The target was a Staphylococcus transcriptional regulator of the SarA/Rot family.

Target sequence: MNHTEKKIISELKKRHNLKLNDILFLHHLKTTDSRRISLHKVKQSIDFSLMEIHKSLTALTENGIIGKERSTEDERKVFITITDEQEEKMTEVLENFKILIKDTIQS

Starting nanobody, numbered sequentially along the chain: QVQLVESGGGSVQPGESLRLSCQASGRNFFIIVMAWYRQAPGKQRELVARINSDDDTDYGDSAWGRFTISRDNTRNTVYLQMTSLNVEDTAVYYCNGRAFILSPGIIIEDYWGRGTQVTVSS

Predicted complex (target, then binder):
Amino acid sequence: MNHTEKKIISELKKRHNLKLNDILFLHHLKTTDSRRISLHKVKQSIDFSLMEIHKSLTALTENGIIGKERSTEDERKVFITITDEQEEKMTEVLENFKILIKDTIQS
Amino acid sequence: QVQLVESGGGSVQPGESLRLSCQASGRNFFIIVMAWYRQAPGKQRELVARINSDDDTDYGDSAWGRFTISRDNTRNTVYLQMTSLNVEDTAVYYCNGRAFILSPGIIIEDYWGRGTQVTVSS
Repeated sequence: MNHTEKKIISELKKRHNLKLNDILFLHHLKTTDSRRISLHKVKQSIDFSLMEIHKSLTALTENGIIGKERSTEDERKVFITITDEQEEKMTEVLENFKILIKDTIQS
Repeated sequence: QVQLVESGGGSVQPGESLRLSCQASGRNFFIIVMAWYRQAPGKQRELVARINSDDDTDYGDSAWGRFTISRDNTRNTVYLQMTSLNVEDTAVYYCNGRAFILSPGIIIEDYWGRGTQVTVSS
């Protein structure tokens, strides 16, 4: 891990309590442009292992950035839910990450 | 923006080992995920191994237990250690990298190397 990568990872953990893979997951959700996203469809479209999906889903939920709910009709179906406040927080996290990358690479 | 270059391919006999390397180079990029894929003649490209920046790994079914992905912490280099090779491992092996690219805004892009041939035959 080079000096730039170590700094970015450290600052991301410090500022947001997130890992780089969580930013990729969040970006994927943001590009889906939906407030209720089928976890099954995410598993089919994101280039993550099931373990990576579990880790990022847990981290983002515990930090209050997204929610999840089970279908009332079929409890095996899980959906990622995003409120208006959570969508604003997602955007803020992604913008702050962009600034972090820019500041670190260009310094 | 990012160039991936594989090395270490070649011809070996069944049961032997081989180590592939892939080096990323370029400007204004930050690699997040590196992976090895392979494609045998007449087959679809398939995941062999993947490693993210937290060193979490994922392996394709055909590689499980025999291949190990790793990377150099001081440079943008990923390795694939292949052991117990058999004829079905014959394929072109491709390096894949997912990177943040600094441009107006932030861009996430996938990059592919040209591939390196691995041939296993008696």

All structures and effects on binding described here were predicted by computer, and none was measured.

The first mutant carried D54G in the nanobody's CDR2, and the modelled interface deteriorated. D54 had rested against target K19, whereas the glycine mutant could not be placed reliably on the target. Losing that contact or loosening the loop may have been responsible. The starting design remained the parent sequence, the one on which further mutations were made.

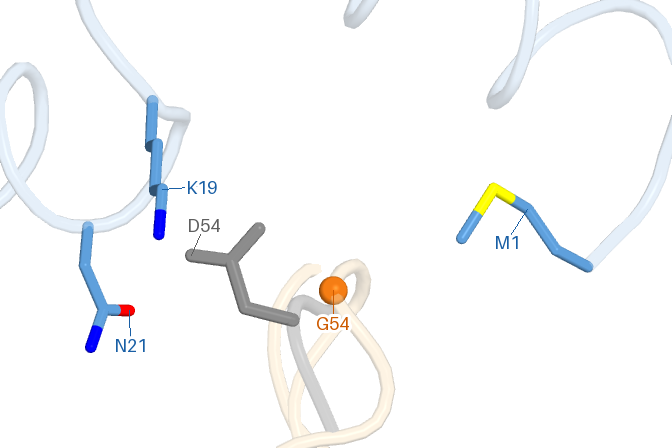
D54G is shown with the old side chain in gray, the new residue in orange and target M1, K19 and N21 in blue. Here and below, any dashes link polar atoms that lie close in one sampled model; some don't hold up in repeat predictions, and the text doesn't count them.

With D56N, also in CDR2, the modelled interface deteriorated sharply. D56 had formed a salt bridge with target K55, and no dependable binding arrangement emerged for the mutant. Asparagine is about the size of aspartate but neutral, which suggested that the charge mattered.

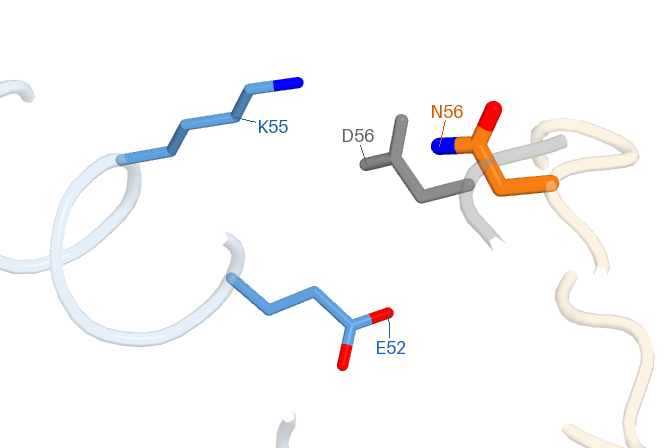
D56N is shown beside target E52 and K55.

F29L in CDR1 left the modelled interface about as good as before. Either side chain only grazed target I105, so the position appeared peripheral. Binder I106 gained packing and a backbone hydrogen bond with target H27, but with no net benefit, and the parent sequence was kept.

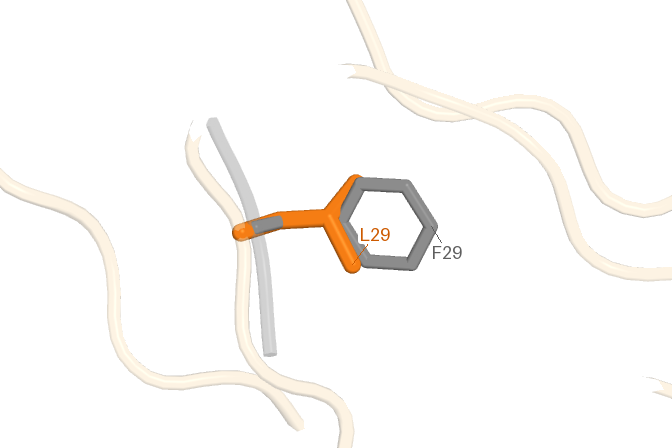
F29L is shown with no target residue close enough to be drawn.

The CDR3 mutation L102F made the modelled interface deteriorate greatly. L102 had lain against I101, K102 and I105 on a target helix, and the mutant's placement was uncertain. Both side chains are hydrophobic, so the likely problem was the size and shape of the aromatic ring.

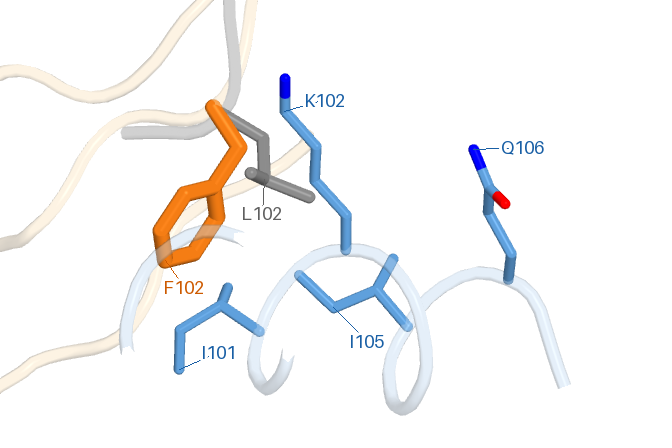
L102F is shown with target I101, K102, I105 and Q106.

A large deterioration of the modelled interface followed F100S in CDR3. F100 had covered target L24 and F97, while serine yielded no convincing complex. A short, polar side chain probably could not bury this hydrophobic patch.

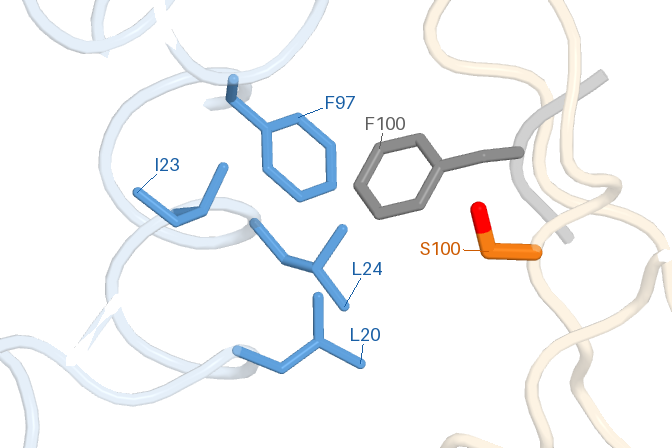
F100S is shown with target L20, I23, L24 and F97.

After G105N in CDR3, the modelled interface neither improved nor deteriorated appreciably. The glycine had brushed target K98, and the asparagine found no steady partner. Elsewhere, binder I106 gained contact with target H27 while binder D58 lost contact with target S49. The mutation was not kept.

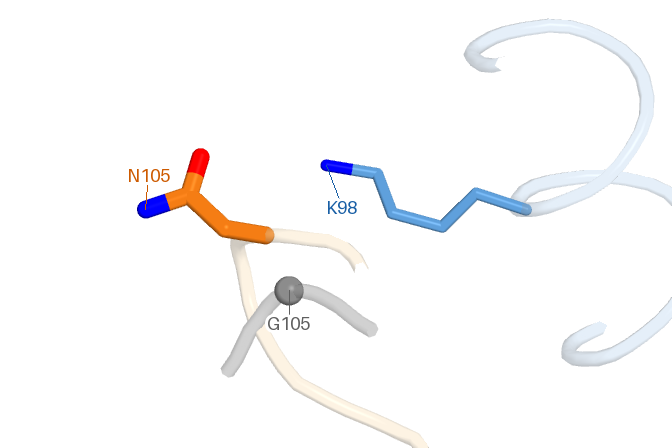
G105N is shown near target K98.

N28L, in CDR1, caused the modelled interface to deteriorate severely. N28 had made only glancing contact with target I105, yet the mutant had no well-defined position on the target. That contact did not explain so large an effect; the asparagine may instead have supported the loop's shape.

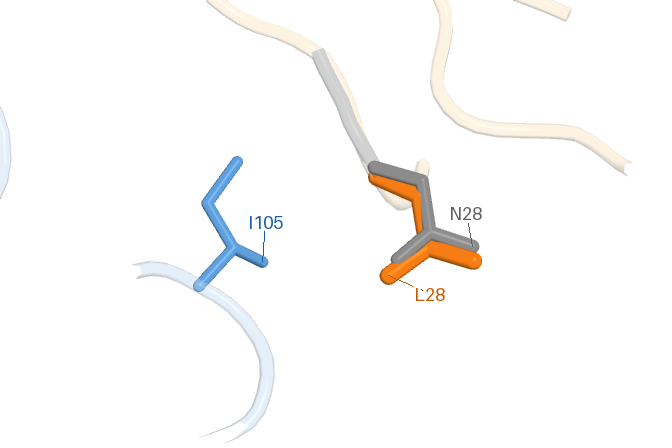
N28L is shown near target I105.

When CDR2 received N52Q, the modelled interface deteriorated markedly. Binder N52 had sat against target N21 and hydrogen-bonded to target E52, but the mutant could not be positioned with confidence. Glutamine carries the same amide one methylene farther out, so this polar site seemed sensitive to reach.

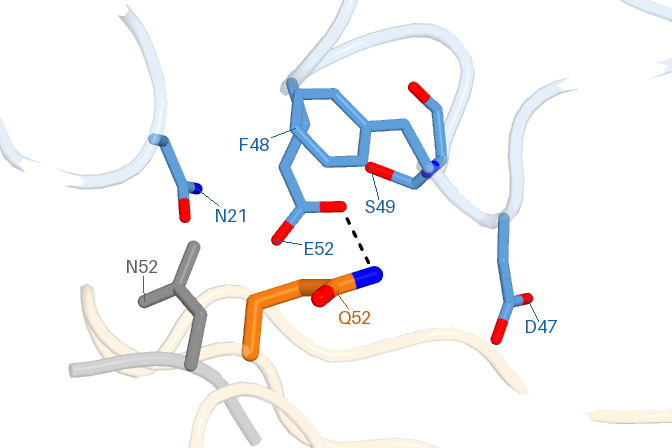
N52Q is shown with target N21, D47, F48, S49 and E52.

The mutant with I32Y in CDR1 showed a steep deterioration of the modelled interface. I32 had made hydrophobic contact with target L24, and with tyrosine no reliable complex was found. The large ring and its hydroxyl probably did not fit the space available.

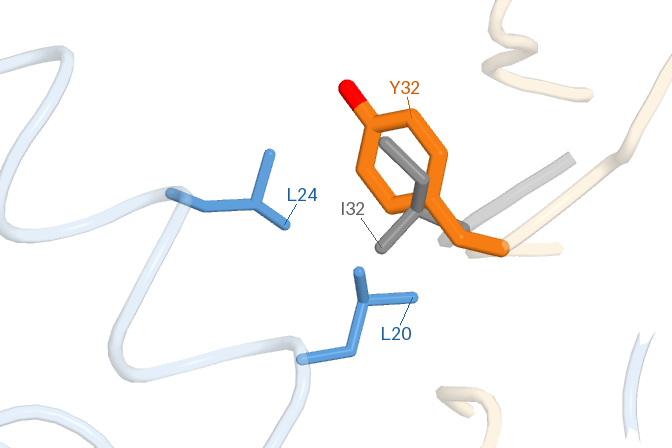
I32Y is shown beside target L20 and L24.

With G105R in CDR3, the modelled interface deteriorated heavily. The glycine's light touch on target K98 gave way to an uncertain binding arrangement. Because asparagine had been tolerated here, the loss of glycine alone was an unlikely cause. Arginine's length, or its positive charge near that lysine, was more plausible.

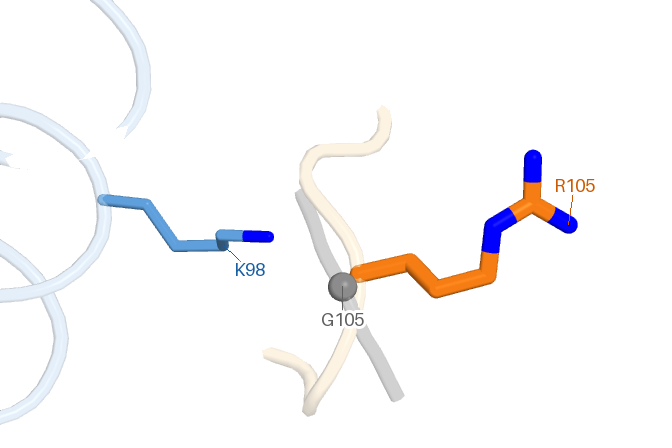
G105R is laid onto the parent sequence's pose, near target K98.

F30S in CDR1 brought a major deterioration of the modelled interface. F30 had nestled against target E5, I8 and L20, whereas the serine mutant did not settle into a clear position. Serine presumably offered too little nonpolar surface for the target's isoleucine and leucine.

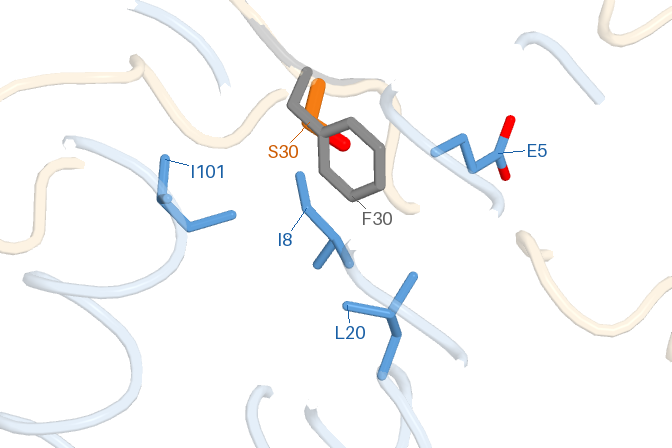
F30S is laid onto the parent sequence's pose, with target E5, I8, L20 and I101.

At the same position, F30L improved the modelled interface. Leucine retained the contacts with target E5, I8 and L20, and binder I106 gained contact with target H27. Taken with the serine mutant, this suggested that the site needed a hydrophobic side chain but not an aromatic one. The F30L mutant became the parent sequence.

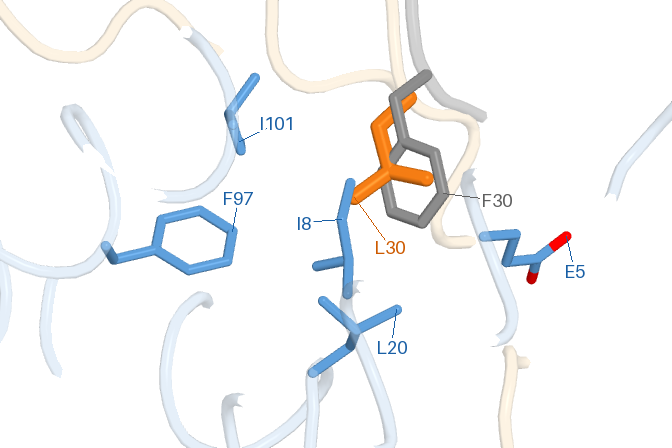
F30L is shown with target E5, I8, L20, F97 and I101.

V33P in CDR1 made the modelled interface deteriorate sharply. V33 had only skimmed target N21 and L24, yet the proline mutant lacked a trustworthy placement. Proline restricts the backbone and removes its amide hydrogen, so a local distortion seemed a likelier cause than lost contact.

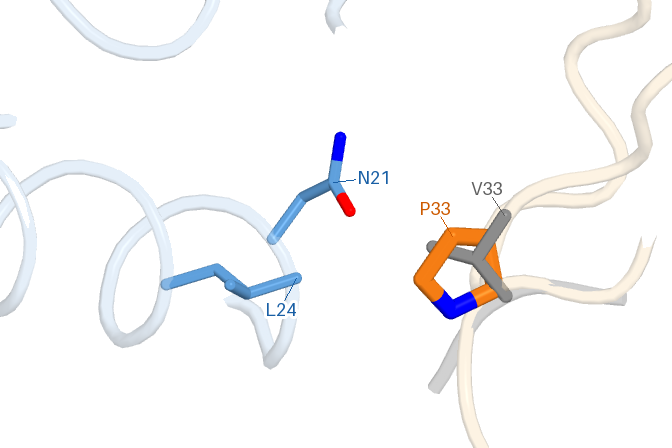
V33P is laid onto the parent sequence's pose, near target N21 and L24.

With I107L in CDR3, the modelled interface improved. Isoleucine had made no consistent contact with the target, whereas leucine lay against target H27 and K98. Moving the branch away from the backbone may have let the side chain reach this surface. Binder I106 lost its contact with target H27, and binder D56 was no longer close to the like-charged target E52. I107L joined F30L in the parent sequence.

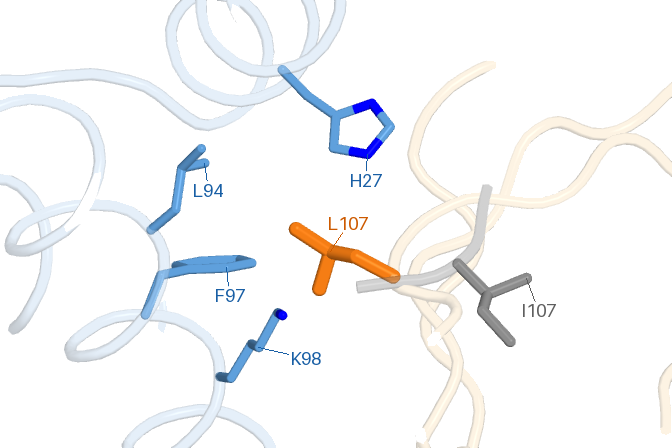
I107L is shown with target H27, L94, F97 and K98.

The CDR2 mutation R50N led to a large deterioration of the modelled interface. In the parent sequence, R50 had formed a salt bridge with target E52, while N50 held no lasting contact with the target. Asparagine probably lacked both the charge and the length to engage this acidic region.

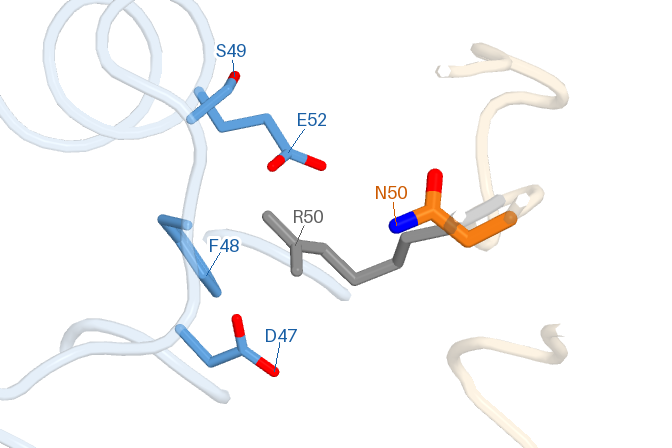
R50N is shown with target D47, F48, S49 and E52.

An improvement in the modelled interface followed I32V in CDR1. Valine touched target L20 and L24, as isoleucine had in the parent sequence. Binder F100 gained contact with target I101, although binder D56 again came near target E52. Together with the tyrosine result, this pointed to a tight site suited to a compact hydrophobic residue. I32V was carried forward.

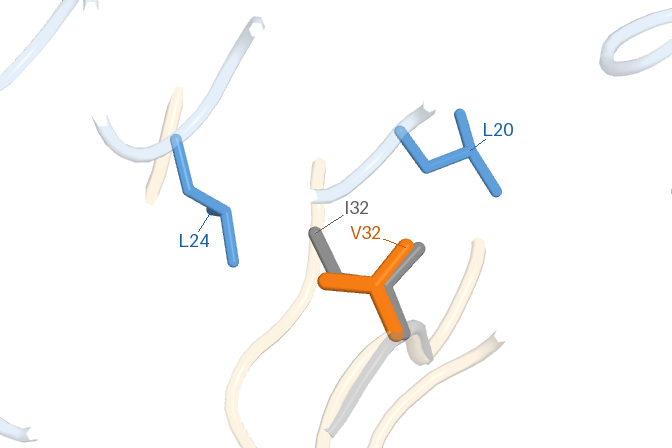
I32V is shown beside target L20 and L24.

When CDR3 received I108V, the modelled interface improved. Valine preserved the contacts with target L24 and H27. Binder R98 gained a hydrogen bond to the backbone of target I46, while binder F100 lost its contact with target I101. The smaller side chain may have allowed the loop to settle differently. This mutant became the parent sequence.

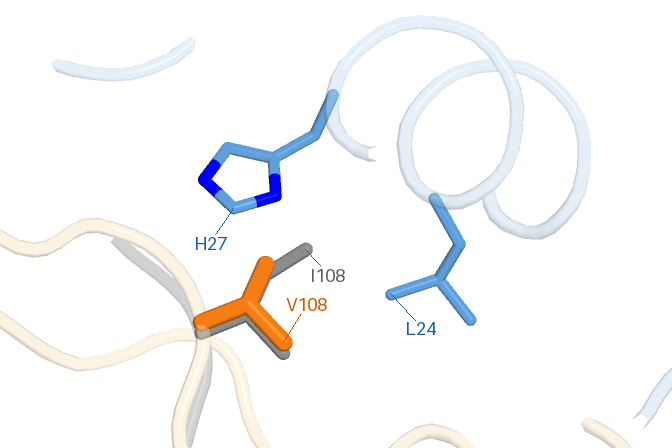
I108V is shown beside target L24 and H27.

F29S in CDR1 made little difference to the modelled interface. Serine, like phenylalanine and leucine, only grazed target I105, consistent with a side chain that contributed little. The parent sequence was retained.

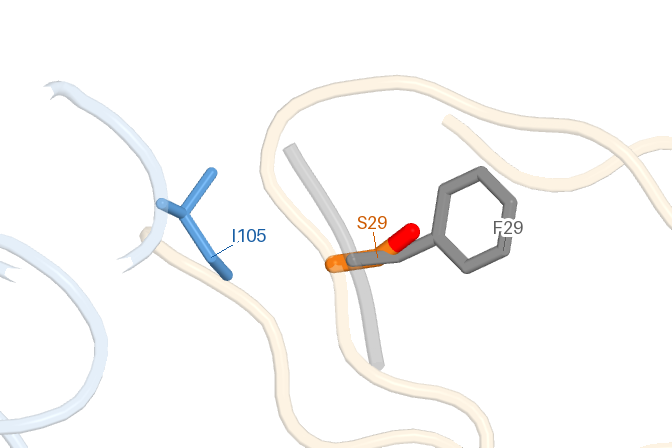
F29S is shown near target I105.

The best design combined F30L, I32V, I107L and I108V. Its modelled interface was greatly improved over the starting one and was predicted with confidence.

Final sequence: QVQLVESGGGSVQPGESLRLSCQASGRNFLIVVMAWYRQAPGKQRELVARINSDDDTDYGDSAWGRFTISRDNTRNTVYLQMTSLNVEDTAVYYCNGRAFILSPGILVEDYWGRGTQVTVSS

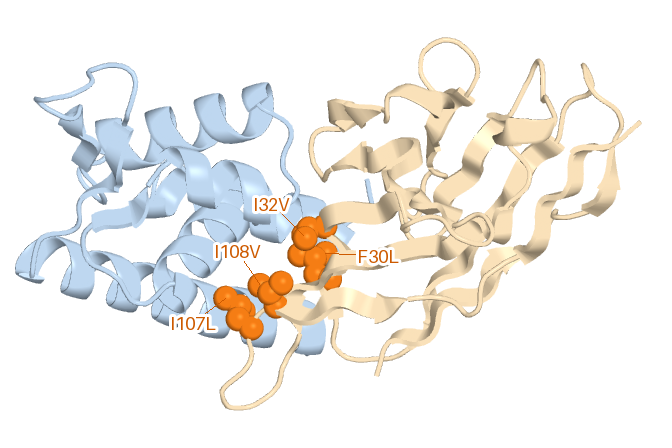
The whole final complex is shown with the target in pale blue, the binder in pale orange and the side chains that differ from the start as orange spheres.

Overall, the predictions favored a binder that covered the target's helices with closely fitted hydrophobic side chains. In CDR1, that meant leucine at position 30 against target E5, I8 and L20, and valine at 32 against target L20 and L24. In CDR3, it meant phenylalanine at 100 against target I23, L24 and F97, and leucine at 102 against target I101, K102, I105 and Q106. Leucine at 107 met target H27, F97 and K98, and valine at 108 met target L24 and H27.

The predictions also favored polar partners of suitable length and charge: binder R50 near the acidic target residues D47 and E52, binder N52 hydrogen-bonded to target E52, and binder D56 paired with target K55. In the final model, binder R75 and R98 formed salt bridges with target E5 and D47, respectively, though neither position was mutated.

The binder changes to avoid, by these predictions, were serine at 30 or 100, aromatic bulk at 32 or 102, loss of charge at 50 or 56, and a longer amide at 52. Leucine at 28, proline at 33, glycine at 54 and arginine at 105 were also disfavored despite limited contact at those positions. Every predicted gain came from a modest change in the size or branching of an already hydrophobic side chain.